Scientist: The target is a transferase from Bacillota: MRNFVAKSADLIGKIKLGEASTIWYQSVIRGDYGVISIGDRSNIQDGSVVHVDEQYPTVVGDDVTVGHGCIIHGCIIEDRVIVGMGSTIMNGAKIGQDSIVGANSLVTERKEFPPGSLIMGSPAKVIRALTDEEKQSILVNAHEYVQNGQKFEGKPITIDEDGFIVETE

The starting design is a 65-residue minibinder: NERREREEELEYMIESYMRSIQIILALLRNAKDGDEELREELMRDLRREIARLMKIMEELEEVER

The predicted pose of the binder on its target:
């Protein structure tokens, strides 16, 4: 399964992109101050901005959904997370695996959340543990964006042996 | 080309908002034990998603005109 990168997406600097991951319309991914890593089968939805801070790398794991219009800045998002649309995740924050961040949440600097959490609010806090059904829906959702990425033509990209994007048009 | 690319973008957005709505509905189903504040917040999110979906559908109709 191939990657998809929308023609209107801006990919700048040092970016690792895993297999079958998708970068949607008008998103900006800027790895200028350091490396941004995006794992396998993850999706960065339309209008989102992913940036890195010199002291805080940005890592997006596998099977992650970053919803419409999010700001992902210098943080660690572990595997199987949904970041709800319009959310901001700030430097040094860590979202544990198998979690959902609700829409329009603000995850403040250096805040760390345990795995399996429903996280909501501005500022965000743990609301409760996710059910098994909710955790499974994260994986189902990520897979659907992989399938969507096969339907459309984007701009060509080349990924080197170390996982870095080396060409975009 | 540009019209077709815009149509594809809008089709993606429709599907994406539908999925987001499904996630919110699942969270609402599981918010059963009296957290009225959580339910109200999720309902606000749901209303925003539906409003955006409707606007995207209108935009697709205009592109196809």

Where does it sit?

Colleague: Its first helix runs from the target's Trp24, Tyr25 and Phe152, past Tyr145, to Glu133 and Glu134. Its second lies against the target's Met85, Met120 and Ile127. All structures and outcomes here are computed predictions, with no measurement behind them.

Scientist: Each step alters the best design so far, beginning with Y17F and R29K. Binder Tyr17 rests on target His68 and Met85, and binder Arg29 forms a salt bridge with target Glu133. What happens?

Colleague: The pair is predicted to diminish binding greatly. Phe17 keeps both contacts, while Lys29 has no stable partner. The missing hydroxyl or the lost bridge could be responsible.

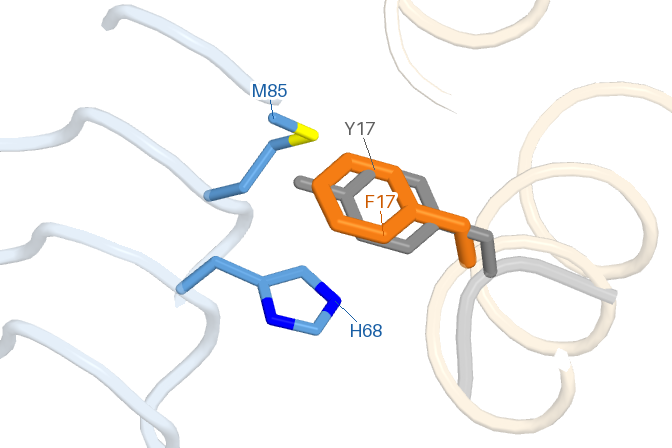
Y17F beside target His68 and Met85, with the old side chain gray, the new one orange and target residues blue. Each close-up shows one of several predicted models, with close polar atoms joined by dashes; only those that persist from model to model count as bonds in the text.

Scientist: What about Y17L at that same spot, with M13D, where methionine grazes target Asp46?

Colleague: Predicted binding is sharply diminished, and no reliable placement emerges. Aspartate may repel Asp46, and leucine lacks tyrosine's flat packing face.

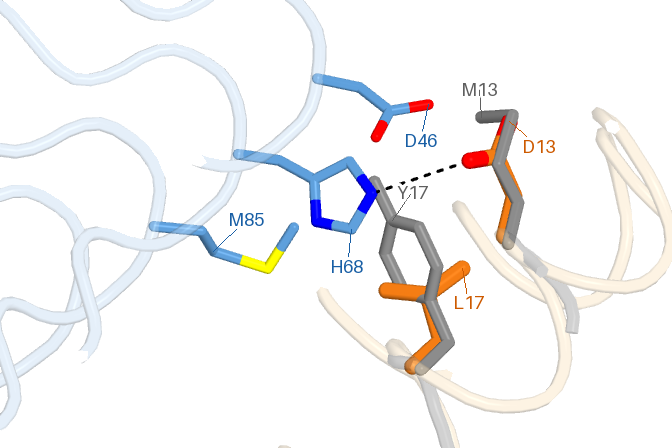
Y17L and M13D near target Asp46, His68 and Met85.

Scientist: Binder Ile23 touches target Ile82, and binder Asn30 hydrogen-bonds to target Glu134. How do I23V and N30K fare?

Colleague: They are predicted to diminish binding greatly, leaving the pose uncertain. Valine may fall short of Ile82, and lysine, despite its complementary charge, may be too long to replace asparagine.

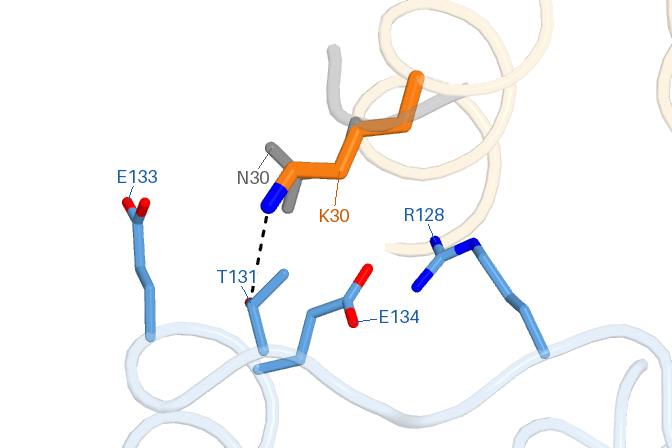
N30K near target Thr131, Glu133 and Glu134.

Scientist: And E9D with E41F? These glutamates lie against target Tyr25 and Met120, respectively.

Colleague: Modelled binding diminishes steeply, with no dependable contacts to read. Aspartate's shorter reach or phenylalanine's bulk might spoil the fit.

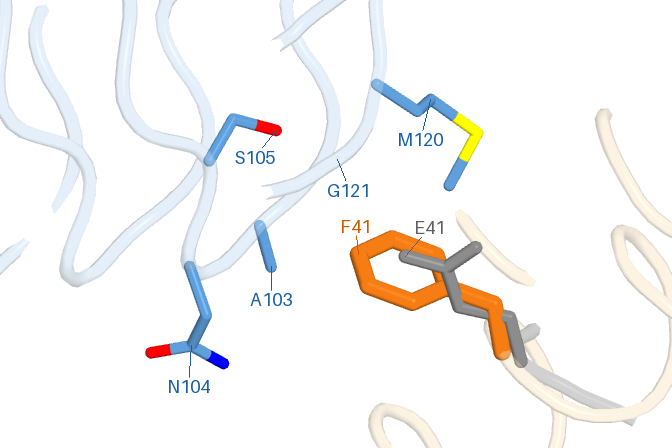
E41F near target Ala103, Asn104 and Met120.

Scientist: Take R19V and L27R. The original arginine lies along target Tyr145 and pairs with Glu144; the leucine meets target Leu118 and Glu134.

Colleague: This step is predicted to diminish binding severely. The pose is unresolved, but a charge beside nonpolar Leu118 could be costly, and valine is a poor helix former.

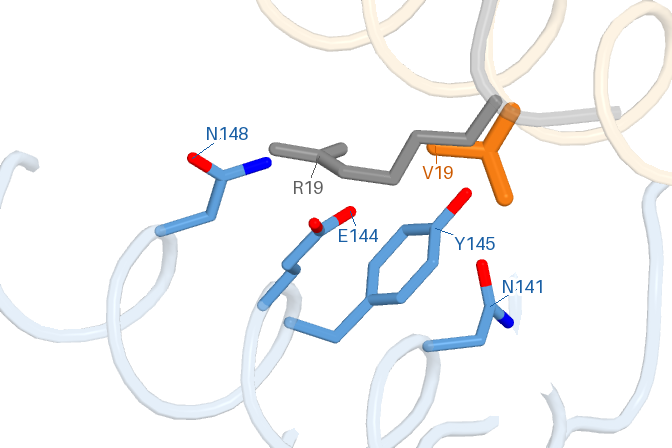
R19V, overlaid on the earlier design's pose, near target Glu144 and Tyr145.

Scientist: Binder Glu15 hydrogen-bonds to target Asn148 and pairs with target Lys151. What if E15A comes with E41R, at the contact with target Met120?

Colleague: They are predicted to diminish binding, though less drastically. Ala15 only brushes Asn148, and Arg41 hardly reaches Met120, so thinner contact at either site may account for it.

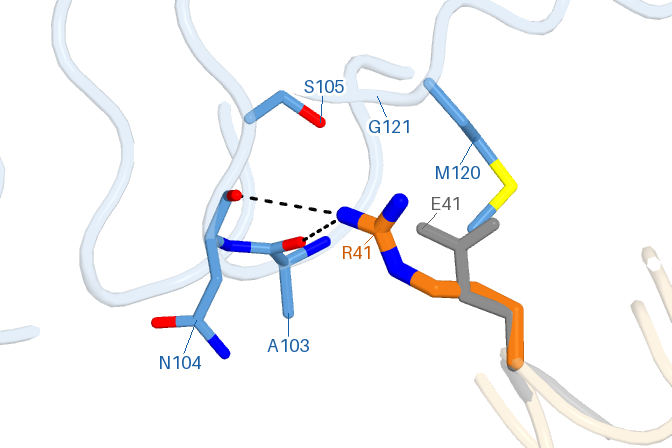
E41R near target Ala103, Asn104 and Met120.

Scientist: How about Y12F and S16Q? Binder Tyr12 nestles among target Trp24, Tyr25, Tyr145 and Phe152, hydrogen-bonding to Asp46. Binder Ser16 hydrogen-bonds to target Gln45, His68 and Tyr145.

Colleague: Expected binding is greatly diminished, without a trustworthy pose. Phenylalanine cannot make the bond to Asp46, and glutamine may overfill serine's small polar niche.

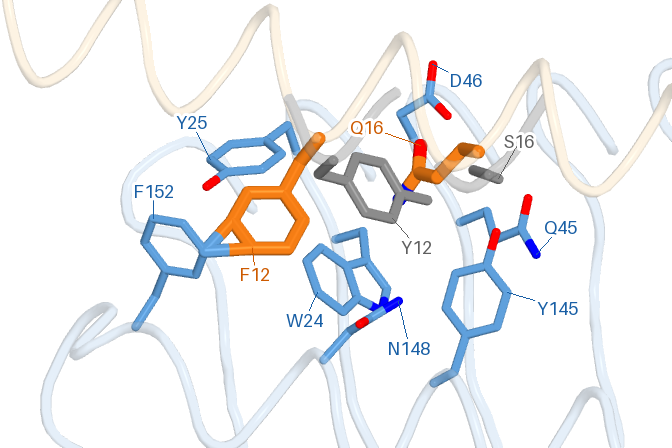
Y12F and S16Q among target Trp24, Tyr25, Gln45, Asp46 and Tyr145.

Scientist: E9R changes the glutamate on target Tyr25, and L27F the leucine on target Leu118. What follows?

Colleague: Together they are predicted to diminish binding heavily, and the placement is unclear. The charge reversal may be unfavorable, or the rigid ring may not fit leucine's space.

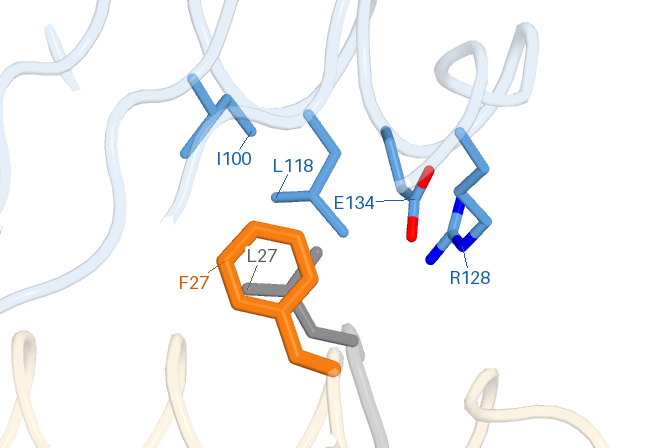
L27F near target Ile100, Leu118 and Glu134.

Scientist: Suppose E9L alters that Tyr25 contact, while R29Y replaces the arginine paired with target Glu133.

Colleague: Again predicted binding diminishes greatly, with no settled pose. Tyrosine cannot form the salt bridge. Binder Glu9 may matter too, but none of its replacements comes alone.

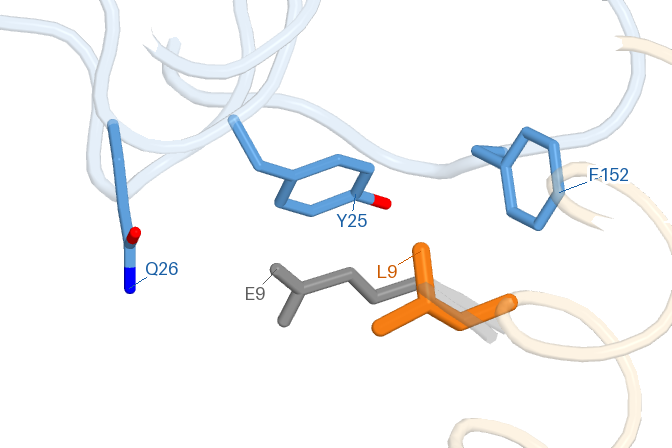
E9L near target Tyr25, Gln26 and Phe152.

Scientist: And E9Q, also by Tyr25, with D45Y, where aspartate touches target Ala103?

Colleague: These are predicted to diminish binding sharply. No clear pose results, though tyrosine might crowd the loop carrying Ala103. The starting design remains the best design so far.

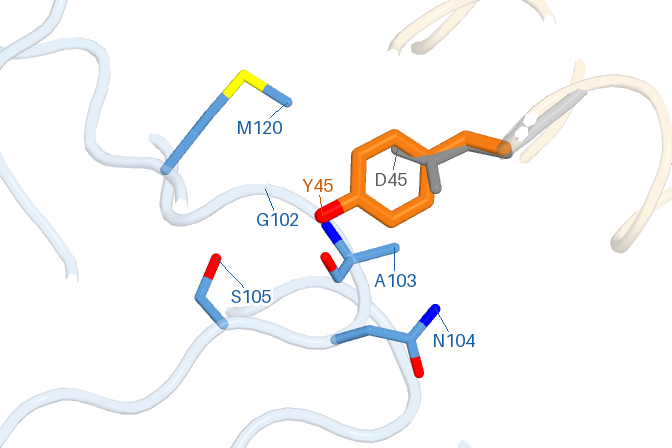
D45Y, overlaid on the earlier design's pose, near target Ala103, Asn104 and Met120.

Scientist: Consider R19L and D35E. The arginine contacts target Glu144 and Tyr145; the aspartate, in the binder's loop, has no regular partner.

Colleague: The pair is predicted to boost binding, and both substitutions carry forward. Leu19 keeps the packing without the salt bridge, and Glu35 just reaches target Arg128. Binder Ile23 and Leu38 gain contacts with target Ser137 and Leu118, respectively. Helix-friendly leucine may supply the nonpolar surface that matters here, though either substitution could contribute.

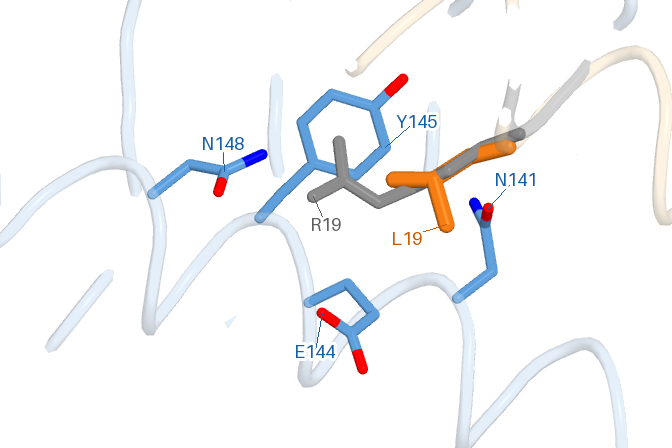
R19L near target Asn141, Glu144 and Tyr145.

Scientist: From there, what do E8Q and E59K do? Binder Glu8 leans on target Phe152, while binder Glu59 makes no lasting contact.

Colleague: They are predicted to diminish binding. Gln8 still meets Phe152 and Lys59 stays unengaged, so the contacts offer no explanation.

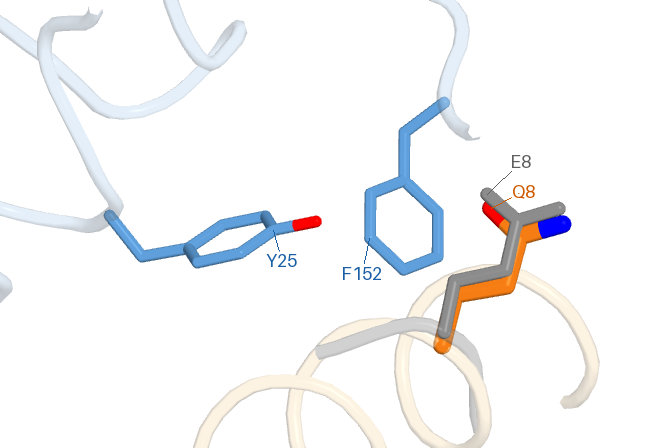
E8Q near target Tyr25 and Phe152.

Scientist: What if E8Q instead accompanies E15N, replacing the glutamate paired with target Lys151?

Colleague: Predicted binding is essentially unchanged, so neither is kept. Gln8 stays on target Phe152, and Asn15 hydrogen-bonds to target Asn148, perhaps offsetting the lost bridge.

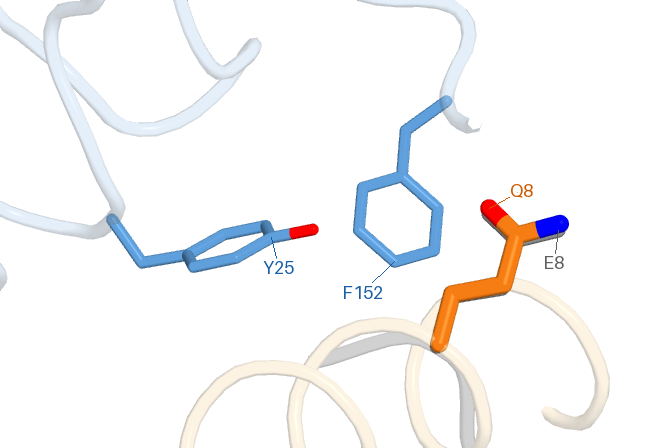
E8Q with target Tyr25 and Phe152.

Scientist: Next come L27Q, at the contact with target Leu118 and Glu134, and E35D, at the light touch on target Arg128.

Colleague: That combination is predicted to diminish binding greatly, leaving the pose in doubt. Since the starting design docks with Asp35, the likelier cause is polar glutamine where leucine provided nonpolar packing.

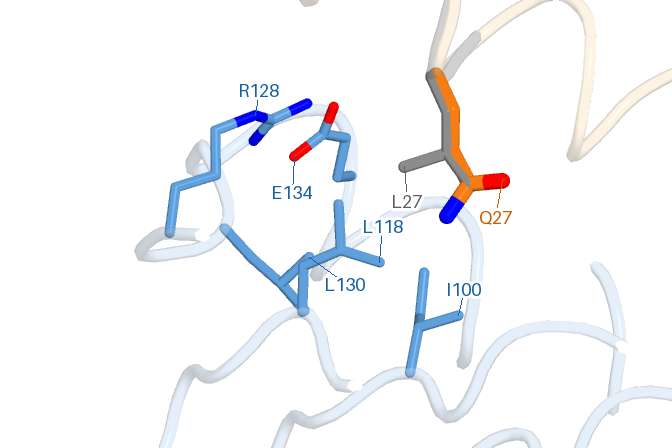
L27Q, overlaid on the earlier design's pose, near target Ile100, Leu118 and Glu134.

Scientist: And Y12A with M13Q? The tyrosine occupies the target's aromatic cluster, and the methionine skims target Asp46.

Colleague: Modelled binding is diminished. Ala12 retains only target Trp24 and Phe152. Gln13 hydrogen-bonds to Asp46, but binder Glu9 now brings a like charge near that aspartate. The new bond probably cannot make up for the ring.

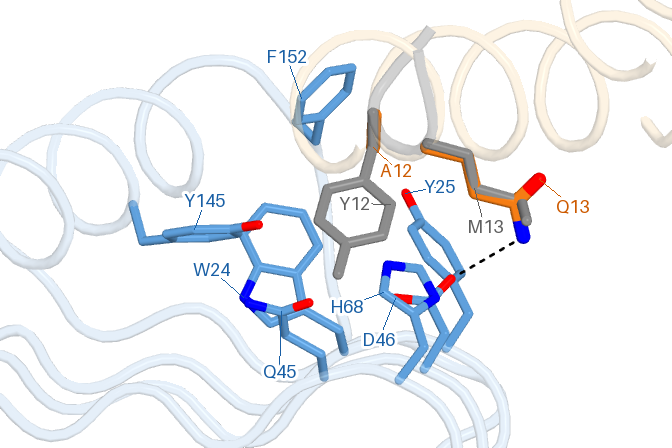
Y12A and M13Q among target Trp24, Tyr25, Asp46 and Phe152.

Scientist: What about E15K and D45I? The glutamate pairs with target Lys151, and the aspartate now only grazes target Ala103 and Met120.

Colleague: They are predicted to diminish binding severely, with no credible placement. Lys15 may repel Lys151, though isoleucine's share cannot be separated.

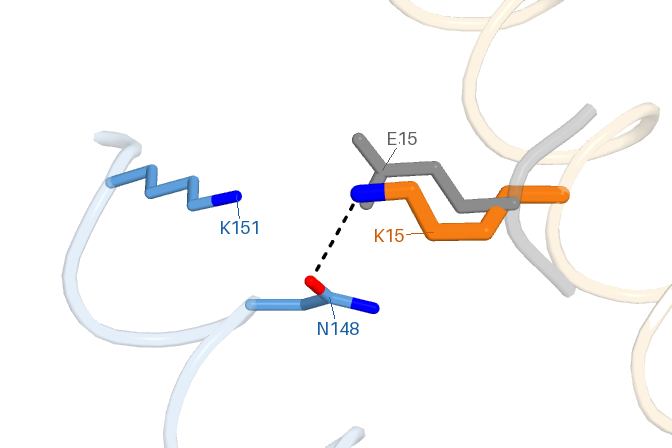
E15K near target Asn148 and Lys151.

Scientist: Binder Ala26 scarcely reaches target Glu134, and binder Arg29 still pairs with target Glu133. How do A26V and R29K fare?

Colleague: This step is predicted to boost binding, and both join the best design so far. Val26 fits against target Glu133, Glu134 and Ser137, while Lys29 lies along Glu133 and keeps the bridge. Binder Asn30 shifts its hydrogen bond from Glu134 to Glu133, and binder Ile23 gains target Asn141. Valine plausibly fills space that alanine left open, although its effect is not isolated.

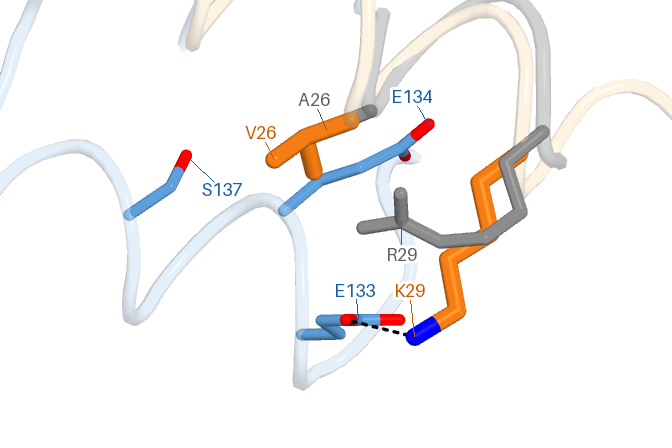
A26V and R29K near target Glu133, Glu134 and Ser137.

Scientist: And E8Q with Y12G, changing the glutamate on target Phe152 and the tyrosine in the aromatic cluster?

Colleague: Predicted binding diminishes greatly. Gln8 holds its contact, but Gly12 only brushes target Trp24, Tyr25 and Phe152. Binder Ser16 loses its bonds to target Gln45 and His68, and binder Tyr17 leaves target Met85. Trading the ring for flexible glycine probably loosens this stretch of helix.

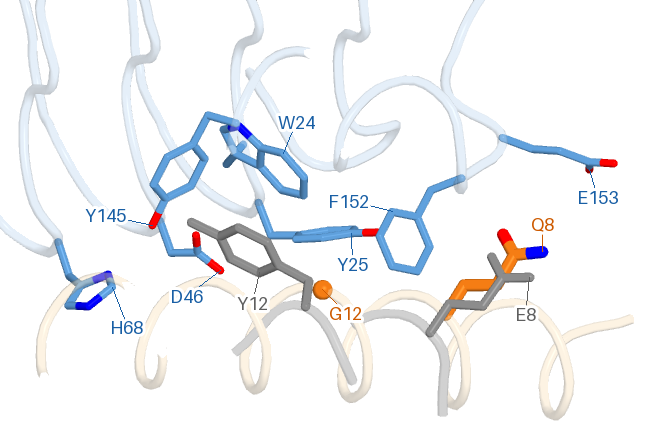
Y12G and E8Q among target Trp24, Tyr25, Asp46 and Phe152.

Scientist: Which design is best overall?

Colleague: The one carrying R19L, A26V, R29K and D35E, which together are predicted to boost binding greatly over the start, with a confidently modelled interface: NERREREEELEYMIESYMLSIQIILVLLKNAKDGEEELREELMRDLRREIARLMKIMEELEEVER

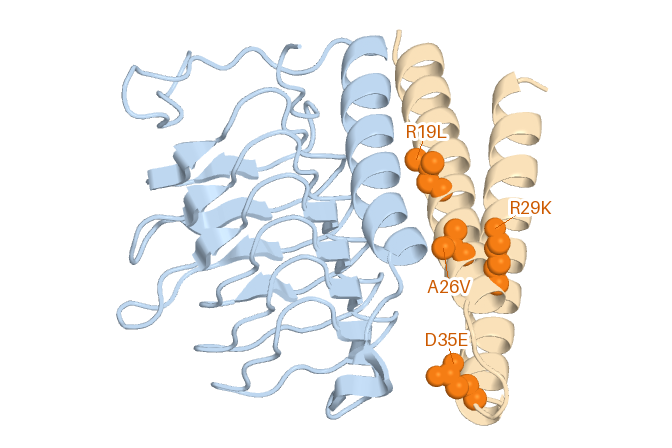
The final complex, with the target pale blue, the binder pale orange and the substituted side chains as orange spheres.

Scientist: So what does this target want from a binder?

Colleague: The predictions favor an aromatic and polar center on the first helix: Tyr12 filling the target's aromatic cluster and bonding to its Asp46, small Ser16 in the polar niche, and Tyr17 against target His68 and Met85. Further along, they favor aliphatic packing from binder Leu19, Ile23, Val26 and Leu27, supported by Leu38 on the second helix. At the edge, binder Lys29 and Glu35 complement target Glu133 and Arg128, while binder Asn30 supplies hydrogen bonds.

Because the substitutions come in pairs, individual lessons are inferences. Still, the predictions argue against stripping the ring from binder position 12, enlarging 16, putting polar or aromatic side chains at 27, adding bulk at 41 or 45, and placing like charges opposite target Asp46 or Lys151.